Mutating a nanobody against a horseshoe crab MAD2B-like protein

The target was mitotic spindle assembly checkpoint protein MAD2B-like isoform X1, from Limulus polyphemus.

Target sequence: MEVCKVAADIYSEFMEVAINIILYWRNVYPAGAFEKGKIYNIPVHIAVHPEVQSYIENCIKIIHKLIENNEVEQVVICIFDRTLKPIEQFIFDIKIPTIHTLDENNCFLDVELALRSFCLKIATFSGIIEPDPLAFCFAVQLHTKESTGAALAFNEDVADEKSPWIEADSEHVTVKGGVIVPLRAATTCLGKMQLYIIRTKKEG

Starting nanobody (VHH) sequence: QVQLQESGGGLVQAGGSLRLSCAVSGITFSGLLLYWYRQAPGKQRELVAIIDPVGVARYADSAKGRFTISRDNTKNTVYLQMDNLKPEDTAVYYCNAAGSGADYWGQGTQVTVSS

In silico complex, binder last:
């Protein structure tokens, strides 16, 4: 509906930025693989590698459609080591209100401030808990409300566009025995977003 | 059962090209971390190239500029395009896949480069 359509535009744009800054601050790729930009009136880092850009663009198309249809529960950025073992997951819980009307004038400043705060929290978190030196690659994983089949269908639809989607409700993609670190939660007219991290325990 | 099957090896003259393929079955291909290794007689197995699930390629110094790793998720296949081949590239080439802490290997395909 109208809230979901506005949320799809705004949250998908945010998720593109969030993925890029996570890749930067968690050292998934070297710092030289990013260029500086400015979003939400803060400096951000955007990956320049064409394959990463293409993958993120494909993920964002799917995320946009899922939010528009109010089917998304979580967007997860999973960081893996060289053996493809998950070592850290950034989890965005998204809940969109069922309200059919949206008061746009009261909404947008609060939404921008909330989205900016998520970006800043990712950066400040990296100053408290350093990136895992084993970080090697990443994938975006989606959890949907009722449609595991919908997530699989989207993954099949984008297979030719490289960087297909891994369904995340399998235990094989979970950071096993991980520590949960809450980062930020915000409620706006576009709904509730919560960001937390699950990461590998230090001992091994 | 996870299976990796290499093909495309053979005899080629120096300066020539070969394209190796590795077909993967029994596991979801799109999420795999994929490798090419090679082993010359009497030498240790060495890394040649890596391609991650996103499609970002990384190369050993000996392969940079001459070899290209790629993946086709619709065919469940990873490729190694080898150009400007040299006699020192003679080796058995192995496909390797990593997923969920597991490690899978193909049987290898022989590449022989003659002067």
């Amino acid at each position: 509906m109208e809230v979901c359509k506005v949320a799809a535009d705004i949250y998908s744009e945010f998720m593109e930025v969030a993925i890029n800054i996570i890749l930067y601050w968690r050292n998934v790729y070297p710092a030289g693989a990013f260029e500086k930009g400015k979003i939400y009136n803060i400096p951000v880092h955007i990956a320049v590698h064409p394959e990463v850009q293409s993958y993120i663009e494909n993920c964002i198309k799917i995320i946009h459609k899922l939010i528009e249809n109010n089917e998304v529960e979580q967007v997860v950025i999973c960081i893996f080591d060289r053996t493809l073992k998950p070592i850290e997951q950034f989890i965005f819980d998204i809940k969109i209100p069922t309200i059919h009307t949206l008061d746009e004038n009261n909404c947008f400043l609060d939404v921008e401030l909330a989205l900016r705060s998520f970006c800043l929290k990712i950066a400040t978190f990296s100053g408290i808990i350093e990136p895992d030196p084993l970080a090697f690659c990443f994938a975006v994983q989606l959890h949907t409300k009722e449609s595991t089949g919908a997530a699989l269908a989207f993954n099949e639809d984008v297979a030719d566009e490289k960087s297909p989607w891994i369904e995340a409700d399998s235990e094989h993609v979970t950071v096993k025995g991980g520590v949960i670190v809450p980062l930020r939660a915000a409620t706006t007219c576009l709904g509730k977003m919560q960001l937390y991290i699950i990461r590998t325990k230090k001992e091994g | 059962q996870v299976q990796l099957q290499e093909s495309g090896g053979g005899l080629v003259q120096a300066g020539g090209s070969l394209r190796l393929s590795c077909a993967v079955s029994g596991i979801t291909f799109s999420g795999l971390l994929l490798y090419w290794y090679r082993q010359a007689p009497g030498k240790q197995r060495e890394l040649v190239a890596i391609i991650d699930p996103v499609g970002v390629a990384r190369y050993a110094d000996s392969a940079k500029g001459r070899f290209t790793i790629s993946r086709d998720n619709t065919k469940n296949t990873v490729y190694l395009q080898m150009d400007n081949l040299k006699p020192e590239d003679t080796a058995v080439y192995y496909c390797n896949a990593a997923g969920s802490g597991a490690d899978y290997w193909g049987q290898g395909t022989q590449v022989t480069v003659s002067s």

All structures and binding effects here were predicted rather than measured, and they may be mistaken.

The first candidate made D52S and V56R in CDR2 of the starting binder, which served as the baseline. D52 had rested against target C137, and V56 against target Y29 and H49. Modelled against the target, the pair gave a large loss in affinity. No reliable pose emerged. Serine may have given up a useful contact, or arginine may have been too long for its site, but the two effects could not be separated.

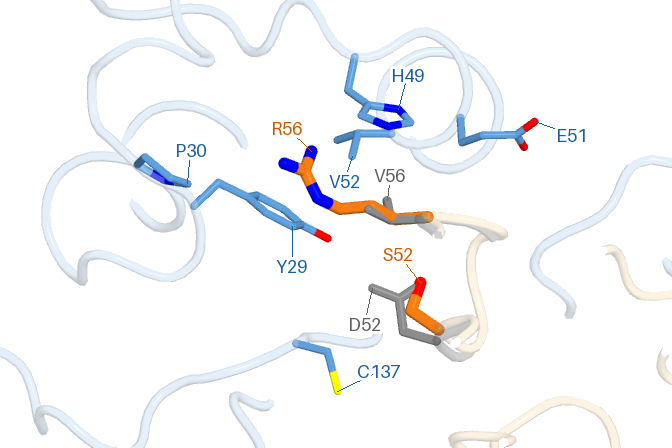
D52S and V56R overlaid on the baseline pose, with old side chains gray, new ones orange, and target Y29, H49, E51 and C137 blue. These views use one predicted model apiece and draw its polar contacts as dashes; a bond that most other predictions lack is treated as absent in the text.

L33Y changed a CDR1 leucine that lay among target R82, L84 and F136. With this mutation, predicted affinity fell sharply. The binder could not be placed with confidence, perhaps because a rigid ring with a polar tip did not fit the space that leucine filled.

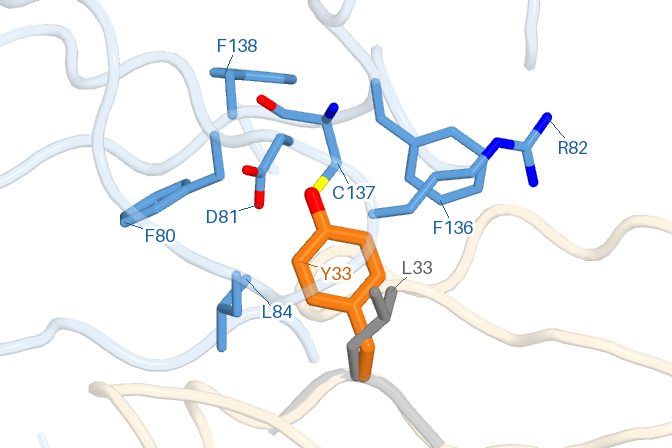
L33Y overlaid on the baseline pose, near target R82, L84 and F136.

G99H replaced a CDR3 glycine that only grazed target T83 and L84. In summary, the prediction was a large improvement, and this candidate became the baseline. Histidine itself still hardly met those residues, but new backbone-to-backbone hydrogen bonds joined binder S100 to target L84 and binder G101 to target T83. Replacing the flexible glycine probably favored a loop shape that could pair with the target's backbone.

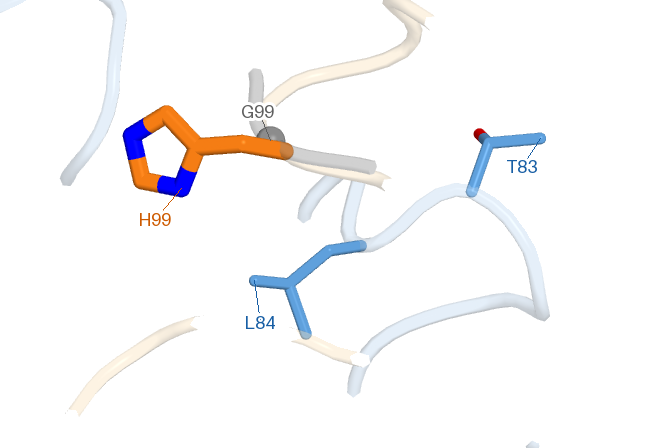
G99H beside target T83 and L84.

V54F altered a CDR2 valine that sat against target Y55, in a helix, and F138, in a strand. In the modelled complex, this was a strongly affinity-reducing change. No dependable pose was found. Phenylalanine can pack well with other aromatic rings, but here it may have lacked room.

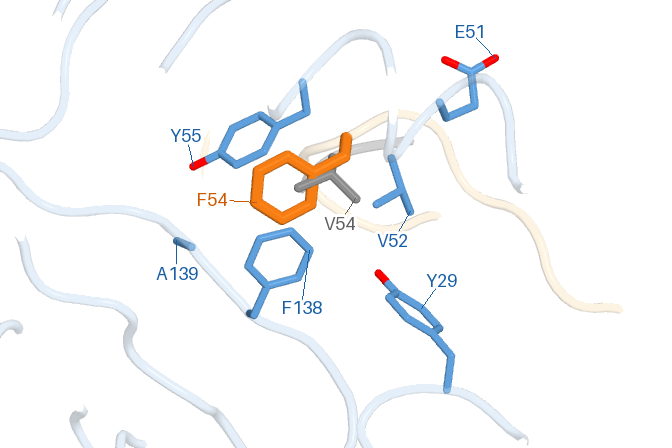
V54F overlaid on the baseline pose, near target V52, Y55 and F138.

V56I added one carbon to the CDR2 valine touching target Y29 and H49. Binding was expected to decrease relative to the baseline. Isoleucine kept both contacts and also reached target E51 and V52, so the contacts alone did not explain the loss. Touching more of the target does not guarantee a better fit.

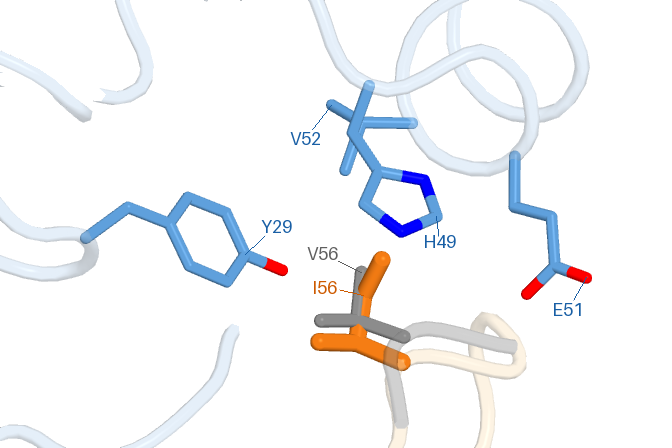
V56I among target Y29, H49, E51 and V52.

R58S shortened a CDR2 arginine that both lay against target F136 and hydrogen-bonded to its backbone. Against the baseline, it was predicted to lose heavily on binding. Its placement was uncertain, but serine was probably too short to supply either interaction.

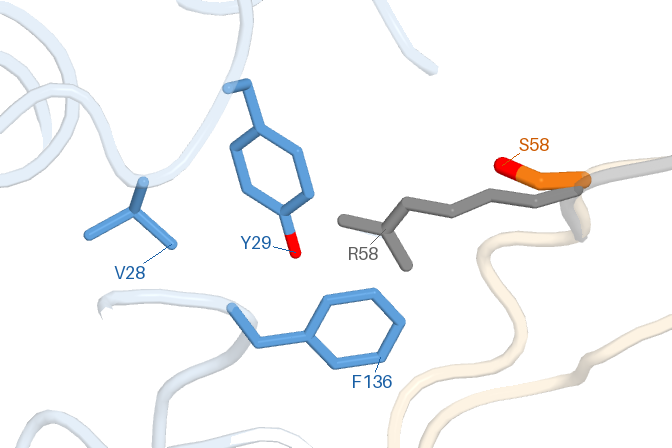
R58S overlaid on the baseline pose, near target V28, Y29 and F136.

G31N gave a side chain to a CDR1 position that had only brushed target L84. Evaluated against the target, it showed a predicted gain in affinity and joined G99H in the baseline. The asparagine settled against target W165, and binder framework residue T74 regained a contact with target D160 seen in the starting design. A small amide can lie against an aromatic ring, and reaching this tryptophan likely extended the interface.

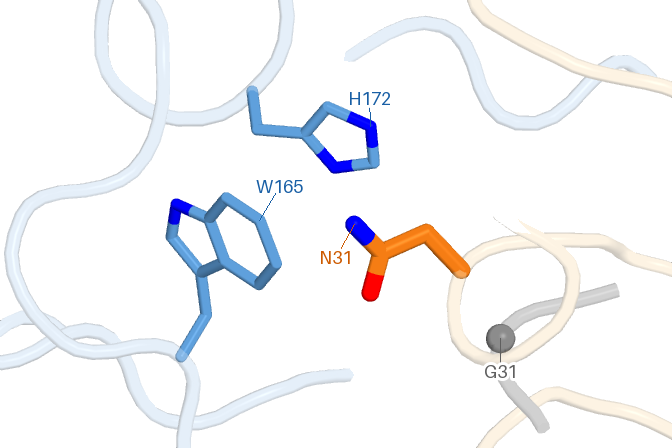
G31N with target W165 and H172.

V54P put proline in place of the CDR2 valine, which now touched target V52, Y55 and F138. Where this mutation was made, computed affinity dropped. Proline kept the two aromatic contacts but lost target V52, and binder T74 parted from target D160. The reduced packing may have gone uncompensated in this version of the loop.

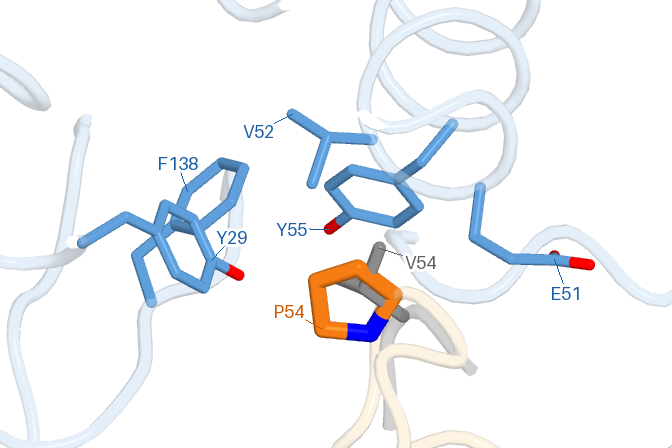
V54P near target V52, Y55 and F138.

A98V enlarged a CDR3 alanine that rested on target T83. The predicted result was a setback. Valine touched the same residue, leaving the cause unclear, although its branching may have disturbed the nearby pairing of backbones.

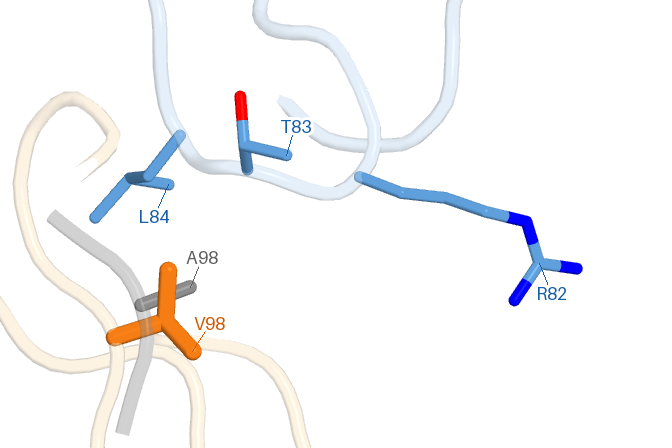
A98V beside target R82, T83 and L84.

L32R replaced a CDR1 leucine that made only glancing contact with target L84. For the binder in complex with the target, the mutation was computed to reduce affinity severely. No trustworthy pose resulted. Since leucine did so little directly at the interface, it may have supported the shape of CDR1 in a way that a charged residue could not.

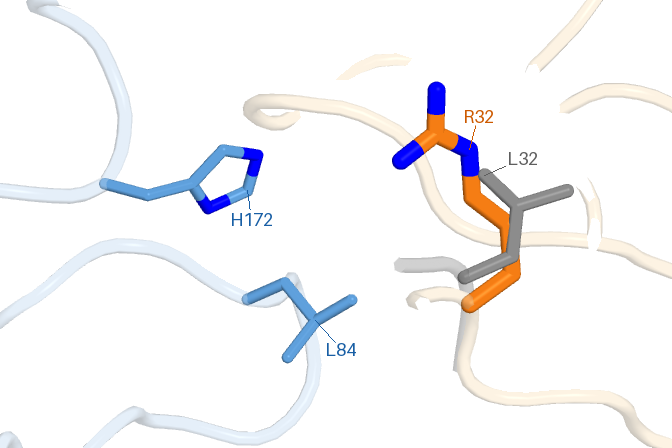
L32R with target L84 and H172.

L33W put tryptophan at the CDR1 site where leucine met target R82, L84 and F136. Binding was expected to fall far below that of the baseline, and the binder's position was unresolved. Together with the tyrosine result, this suggested a site too confined for large aromatic side chains.

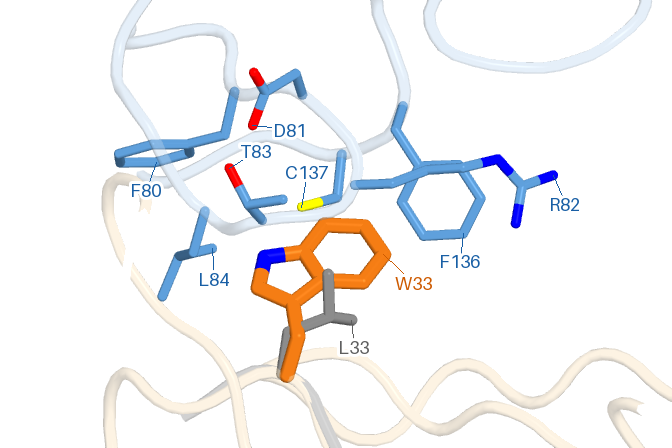
L33W overlaid on the baseline pose, near target R82, L84, F136 and C137.

R58M exchanged the CDR2 arginine, with its packing and hydrogen bond at target F136, for methionine. By prediction, it lost to the baseline on binding by a wide margin. There was no reliable pose to inspect. Methionine retains much of arginine's length, but its side chain cannot donate a hydrogen bond. Read alongside serine, it suggested that this position needed both reach and a donor.

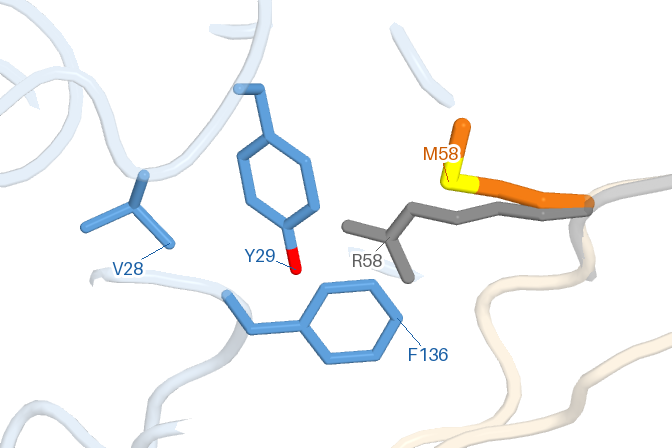
R58M overlaid on the baseline pose, near target V28, Y29 and F136.

S100G removed the side chain of a CDR3 serine whose backbone, in this baseline, hydrogen-bonded to the backbones of target T83 and L84. Modelled against the target, it showed essentially no change in affinity, and the baseline kept serine. Glycine retained the bond to L84, though not the one to T83. The position apparently worked mainly through its backbone.

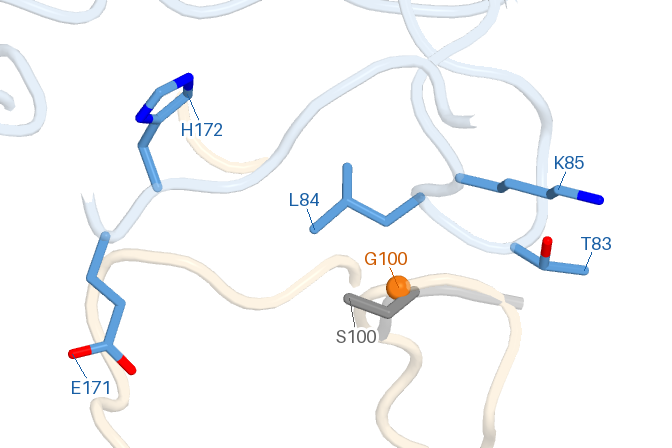
S100G near target T83, L84 and K85.

P53L and V54P together shifted a proline one place along CDR2. Binder P53 had touched target L84, while binder V54 had touched target V52, Y55 and F138. With both mutations made, predicted affinity climbed, and both entered the baseline. L53 kept the contact with target L84 and added W165. P54 lay against target Y55 and F138 and formed a backbone hydrogen bond with target K162, while binder L33 gained a contact with target C137.

Because V54P alone had set back the same baseline, leucine evidently helped when proline followed it, perhaps by reaching the tryptophan or by avoiding two consecutive prolines. P53L was not tried alone, so whether V54P contributed remained unknown.

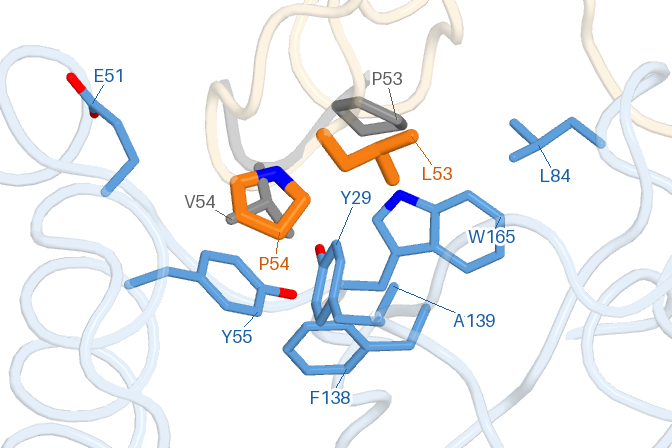
P53L and V54P among target Y55, L84, F138 and W165.

D52E lengthened a CDR2 aspartate that now hydrogen-bonded to target Y29 as well as resting on target C137. In short, the prediction was a major setback. The candidate had no well-defined pose. Since glutamate carries the same charge, the exact placement of the carboxylate probably mattered.

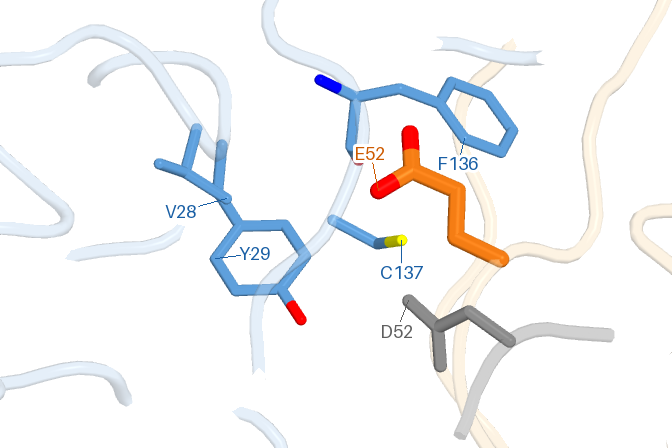
D52E overlaid on the baseline pose, near target V28, Y29, F136 and C137.

Y35W in CDR1 was combined with L53Y in CDR2. Binder Y35 had hydrogen-bonded to the backbone of target R82, and binder L53 had spanned target L84 and W165. In the computed complex, the pair was a strongly affinity-reducing change. No pose could be assigned with confidence. Loss of the Y35 hydroxyl, added bulk at either site, or both could have been responsible.

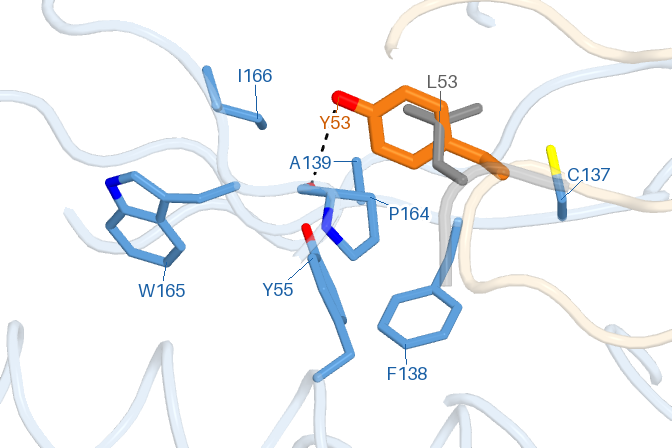
L53Y near target Y55, F138, P164 and W165.

The best design carried G31N, P53L, V54P and G99H. It had a confidently modelled interface and was predicted to bind far better than the starting nanobody.

Final sequence: QVQLQESGGGLVQAGGSLRLSCAVSGITFSNLLLYWYRQAPGKQRELVAIIDLPGVARYADSAKGRFTISRDNTKNTVYLQMDNLKPEDTAVYYCNAAHSGADYWGQGTQVTVSS

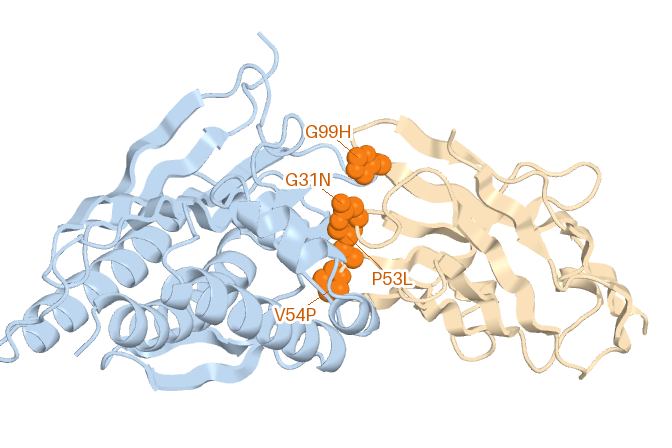
The whole final complex, with the target pale blue, the binder pale orange, and side chains that differ from the start as orange spheres.

Overall, the predictions favored a binder that engaged the target's R82 to L84 loop through its backbone. Binder Y35 supplied a side-chain hydrogen bond there, and binder S100 and G101 paired backbone to backbone once histidine replaced glycine at position 99. They also favored covering target W165, which binder N31, L53 and H99 all touched in the final model.

Around target F136 to F138, the preferred binder residues were leucine at 33, a short acid at 52 that also bonded to target Y29, and a long hydrogen-bond donor, arginine, at 58. Binder I50, never varied, added packing on target F136. Compact side chains suited binder positions 54, 56 and 98: valine at 54, or proline when leucine preceded it, then valine at 56 and alanine at 98.

The predictions argued against aromatic rings at binder positions 33 and 54, arginine at 32, and serine or methionine at 58. They also disfavored even modest enlargement at 52, 56 and 98, where the existing side chains already met the target.